Designing a minibinder against IST1 homolog

The target is IST1 homolog from Mesangiospermae: MSTINSLFNRATFGTRCKTCLNLAISRIKLLHNRRELQLKHMRKEIAEYLQNGQEAIARIKVEHVICEQNVAESYEILELFCEQLIARSLLSKPKGIVL

The starting binder, which is the first reference: PSPQEVAEVLSLLSNMKSLVERLIIRVKGISPASDPKEAGLALLEAVKAAHMATEEIAEEYKDTESIVNAANEVLDLLDELIDLHEKIIEENQ

All structures and binding outcomes here are computational predictions, and none has been measured.

Problem: In the binder's first helix, L12 rests against target Q84 and R88. Would L to Y at position 12 tighten or loosen the predicted grip?

Solution: Neither, likely, so the reference stays. Tyrosine touches the same two residues, suggesting that its ring adds little. Binder L43 loses contact with target Y75.

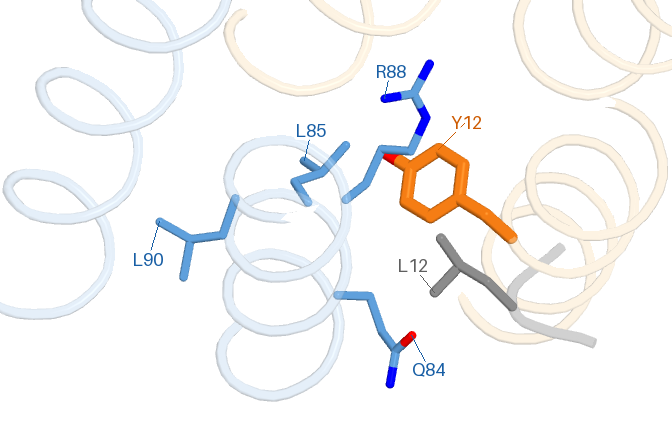
L to Y at position 12 near target Q84, L85 and R88, with the old side chain gray, the new one orange and target residues blue. These views use one predicted model apiece and draw its polar contacts as dashes; only those that persist from model to model count as bonds in the text.

Problem: In the binder's second helix, A50 lies against target F81. Is A to G at position 50 likely to make the binder stickier?

Solution: Yes, likely stickier, and this mutant becomes the reference. Glycine only grazes target L21, F81 and L85, while binder A39 now meets target Y75. Removing the methyl group may let the helix settle better.

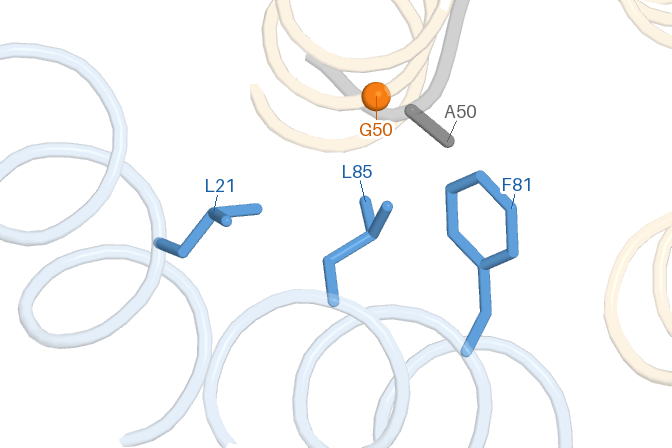
A to G at position 50, with target L21, F81 and L85.

Problem: In the same helix, binder A49 touches target L21, and binder A53 touches target L85. Is a mutant combining A to F at position 49 and A to S at position 53 likely to gain or lose affinity?

Solution: Likely to lose a great deal, and both are dropped. No reliable bound structure emerges. The ring may crowd the interface, or serine may suit its nonpolar neighbour poorly, but the effects cannot be separated.

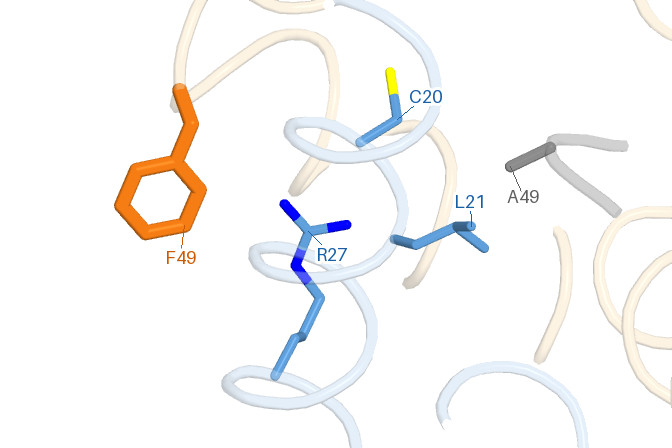
A to F at position 49, overlaid on the reference pose, with target C20, L21 and R27.

Problem: The binder's second-helix E38 touches target L31 and forms a salt bridge with target R34. What's the verdict on E to Y at position 38?

Solution: Unfavourable, with far weaker predicted binding, so glutamate stays. The mutant's placement is uncertain. A bulky, neutral ring probably cannot replace the charge pair.

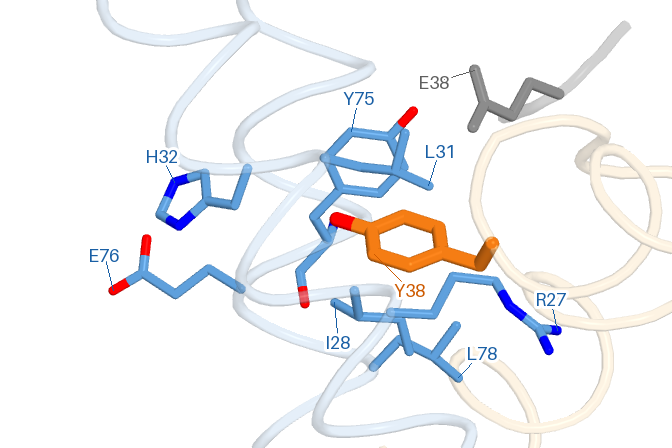
E to Y at position 38, overlaid on the reference pose, with target R27, I28, L31 and Y75.

Problem: The binder's first-helix R26 lies along target N70, E73 and S74, forming a salt bridge with E73. Is binding predicted to be better with R to E at position 26?

Solution: No, worse, and the reference stands. Glutamate still touches target E73, but the two negative charges probably repel. Binder I30 also loses contact with target N70.

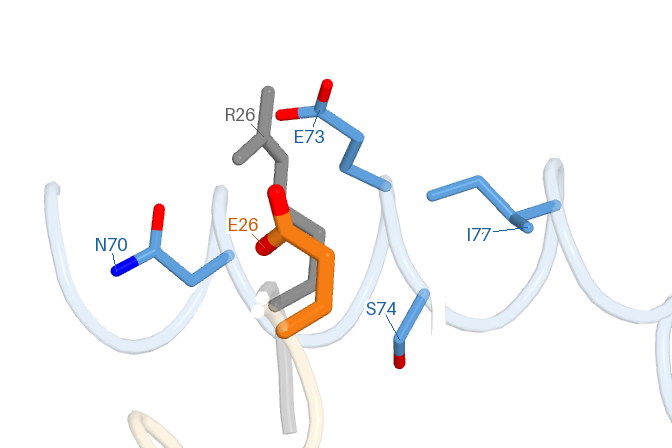
R to E at position 26, with target N70, E73 and S74.

Problem: The binder's second-helix E56 leans on target F13. Is E to L at position 56 an improvement over the reference?

Solution: No, predicted binding is on par, and the substitution is not kept. Leucine also touches target F13. Any nonpolar gain may be offset by a lost salt bridge between binder E45 and target R27.

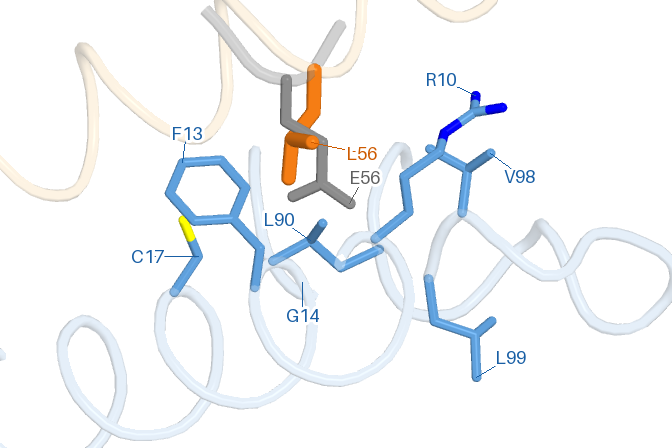
E to L at position 56, with target F13, G14 and C17.

Problem: Binder E38 still touches target L31 and pairs with target R34. Would E to N at position 38 tighten or loosen the predicted grip?

Solution: Loosen it greatly, so E38 remains. The complex cannot be modelled reliably. Small asparagine and large tyrosine both fare badly, suggesting a need for glutamate's charge and reach.

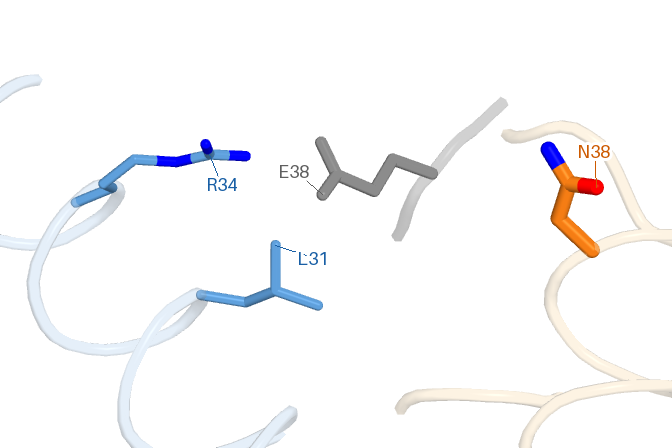
E to N at position 38, overlaid on the reference pose, with target L31 and R34.

Problem: In the loop between the binder's first two helices, I30 contacts target N70 and V71. Is I to Y at position 30 likely to make the binder stickier?

Solution: Yes, likely stickier, giving a new reference. Tyrosine touches target V71 and hydrogen-bonds to target S74. Backbone hydrogen bonds now link binder R26 to target N70 and binder A33 to target H64, though binder A39 and A42 lose contacts. The benefit may come from the loop resettling as much as from the ring.

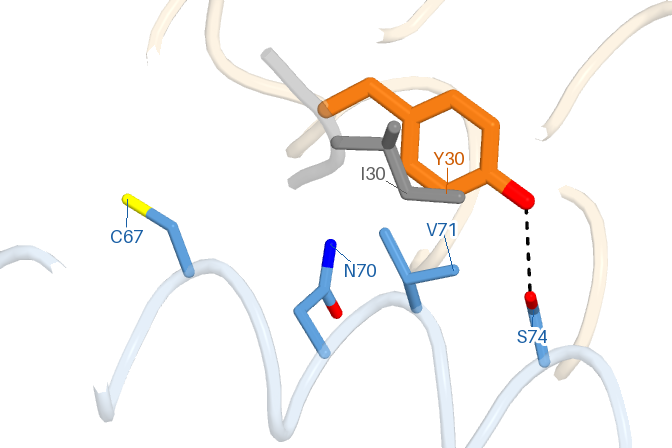
I to Y at position 30, with target N70, V71 and S74.

Problem: Binder loop residue S34 touches target C67 and E68 and has a backbone hydrogen bond to target R35. Is the mutant with S to W at position 34 likely to gain or lose affinity?

Solution: Likely to lose heavily, so serine stays. No dependable binding arrangement is found. Tryptophan is plausibly too large for this spot.

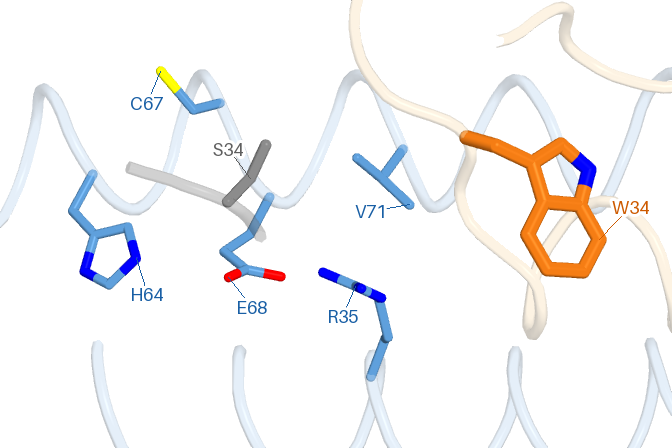
S to W at position 34, overlaid on the reference pose, with target R35, C67 and E68.

Problem: In the same loop, binder S31 sits against target C67. What's the verdict on S to T at position 31?

Solution: Unfavourable, with weaker predicted binding, and it is set aside. Threonine keeps that contact, but binder A33 loses its bond to target H64, and binder S34 no longer rests on target E68. The extra methyl may nudge the loop out of place.

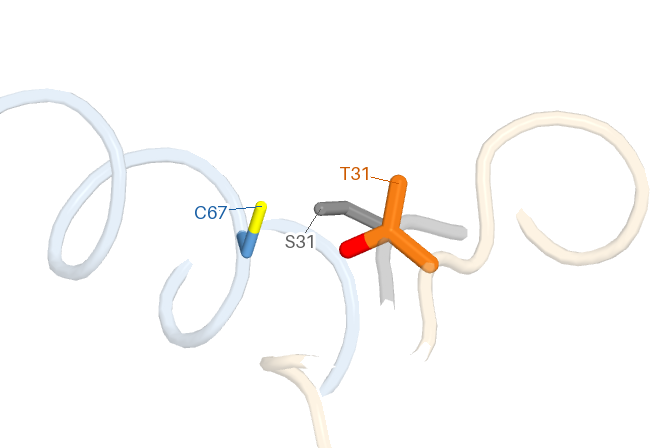
S to T at position 31, with target C67.

Problem: The binder's first-helix M16 nestles against target F81 and L85. Is binding predicted to be better with M to L at position 16?

Solution: Yes, better, and this mutant is now the reference. The contacts are unchanged and do not explain the gain. Leucine is less flexible and may fit the nonpolar patch at a lower cost.

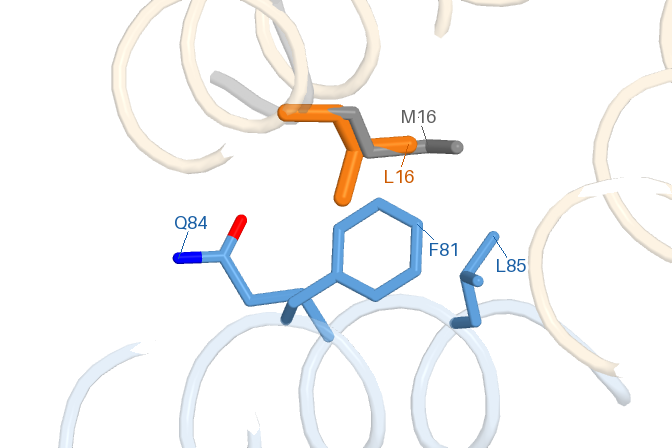
M to L at position 16, with target F81, Q84 and L85.

Problem: Binder R26 touches target N70, E73 and S74, with a backbone hydrogen bond to N70 and a salt bridge to E73. Is R to Y at position 26 an improvement over the reference?

Solution: No, it is a predicted step backward, so arginine remains. Tyrosine keeps those neighbours, reaches target I77 and hydrogen-bonds to target E73, while binder S34 loses its backbone bond to target R35. As with glutamate, the missing positive charge is a likely cause.

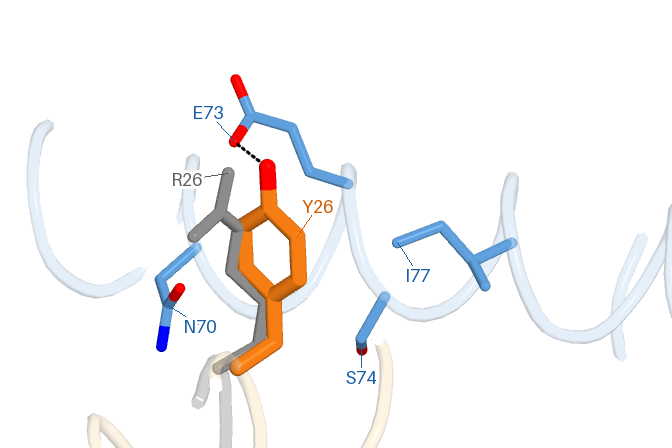
R to Y at position 26, with target N70, E73, S74 and I77.

Problem: The binder's second-helix A49 contacts target C20 and L21. Would A to I at position 49 tighten or loosen the predicted grip?

Solution: Neither, likely, and the reference holds. Isoleucine meets the same partners. Binder N15 gains a hydrogen bond to target Q84, while binder M52 and A53 part from target C17 and L85, respectively. These shifts may cancel out.

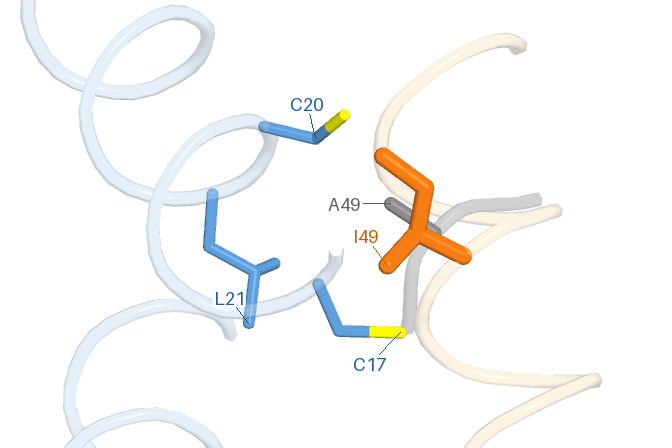
A to I at position 49, with target C17, C20 and L21.

Problem: The binder's first-helix L16 rests on target F81 and L85. Is L to F at position 16 likely to make the binder stickier?

Solution: No, likely far less sticky, so leucine stays. The ring keeps both partners and adds target Q84, which binder L12 stops touching. Binder R26 also loses its backbone bond to target N70. The extra bulk may displace the helix.

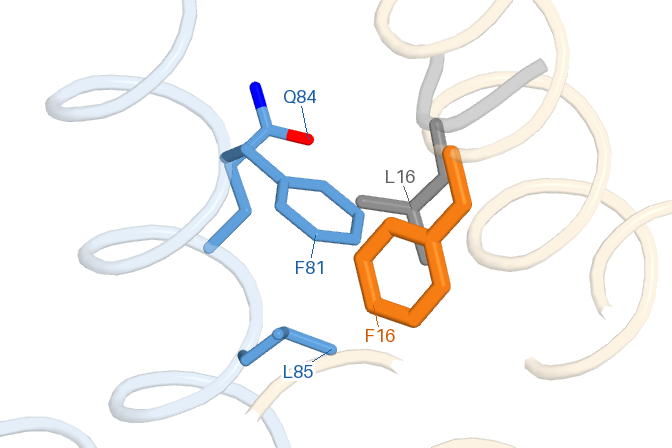
L to F at position 16, with target F81, Q84 and L85.

Problem: The binder's first-helix V20 touches target F81, and its loop residue Y30 touches target V71 and hydrogen-bonds to target S74. Is a mutant combining V to A at position 20 and Y to S at position 30 likely to gain or lose affinity?

Solution: Likely to gain affinity, and both enter the reference. Alanine only brushes target F81, and serine skims target C67, N70 and V71. Binder A33 now meets target C67 and E68, and binder S34 adds a hydrogen bond to target R35. Binder R26 loses its backbone bond to target N70, and binder S31 leaves target C67. Smaller side chains may let the loop reseat, but neither substitution can be credited alone.

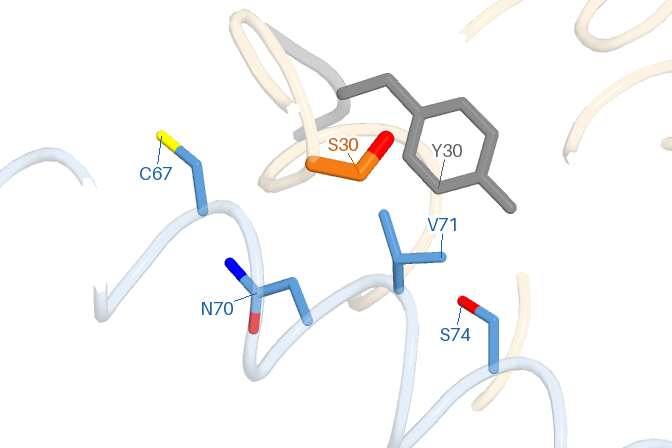
Y to S at position 30, with target C67, N70, V71 and S74.

Problem: The binder's loop residue S34 hydrogen-bonds to target R35, Q38 and E68, and its second-helix L43 lies against target S74, Y75 and L78. What's the verdict on S to V at position 34 together with L to R at position 43?

Solution: Unfavourable, with far weaker predicted binding, and neither is kept. The binder cannot be placed with confidence. Valine lacks serine's hydroxyl, and arginine brings charge to a largely nonpolar patch, so either or both could be responsible.

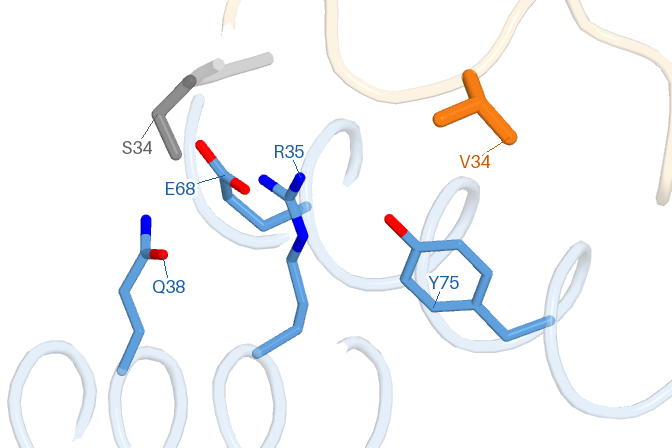
S to V at position 34, overlaid on the reference pose, with target R35, Q38 and E68.

Problem: Binder loop residue D35 makes only glancing contact with target R34 and R35. Is binding predicted to be better with D to G at position 35?

Solution: No, far worse, so aspartate stays. Glycine makes no consistent target contact. Binder A33 leaves target C67 and E68, and binder S34 loses its backbone bond to target R35, although binder R26 and A39 gain contacts. Aspartate may steady the loop or attract the nearby arginines.

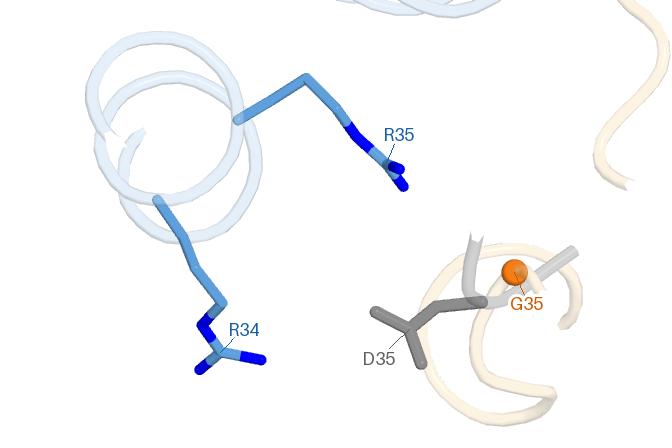
D to G at position 35, with target R34 and R35.

The best design overall carries M to L at position 16, V to A at position 20, I to S at position 30 (by way of Y) and A to G at position 50. It is predicted to bind far better than the start, with a confidently modelled interface.

Its sequence is: PSPQEVAEVLSLLSNLKSLAERLIIRVKGSSPASDPKEAGLALLEAVKAGHMATEEIAEEYKDTESIVNAANEVLDLLDELIDLHEKIIEENQ

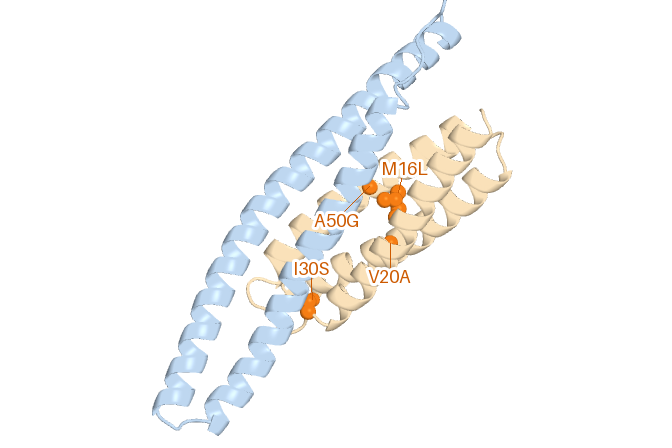
The whole final complex, with the target pale blue, the binder pale orange and side chains that differ from the start as orange spheres.

The predictions favor a nonpolar binder face, including L16, L19, L23, L43 and V47, over target I77, L78, F81 and L85. On the binder, leucine suits position 16 best of those tried, and glycine is preferred to alanine at 50. Small residues at 20 and 30 do well as a pair, though tyrosine also beats isoleucine at 30. The single substitutions at 12, 49 and 56 make little difference.

Around that face, the predictions favor arginine at binder position 26 near target E73, and glutamate at binder position 38 opposite target R34. In the binder's loop, they favor serine at 31, a hydrogen-bonding serine at 34 and aspartate at 35. They argue against removing those charges, placing large rings at 16 or 34, or putting threonine at 31.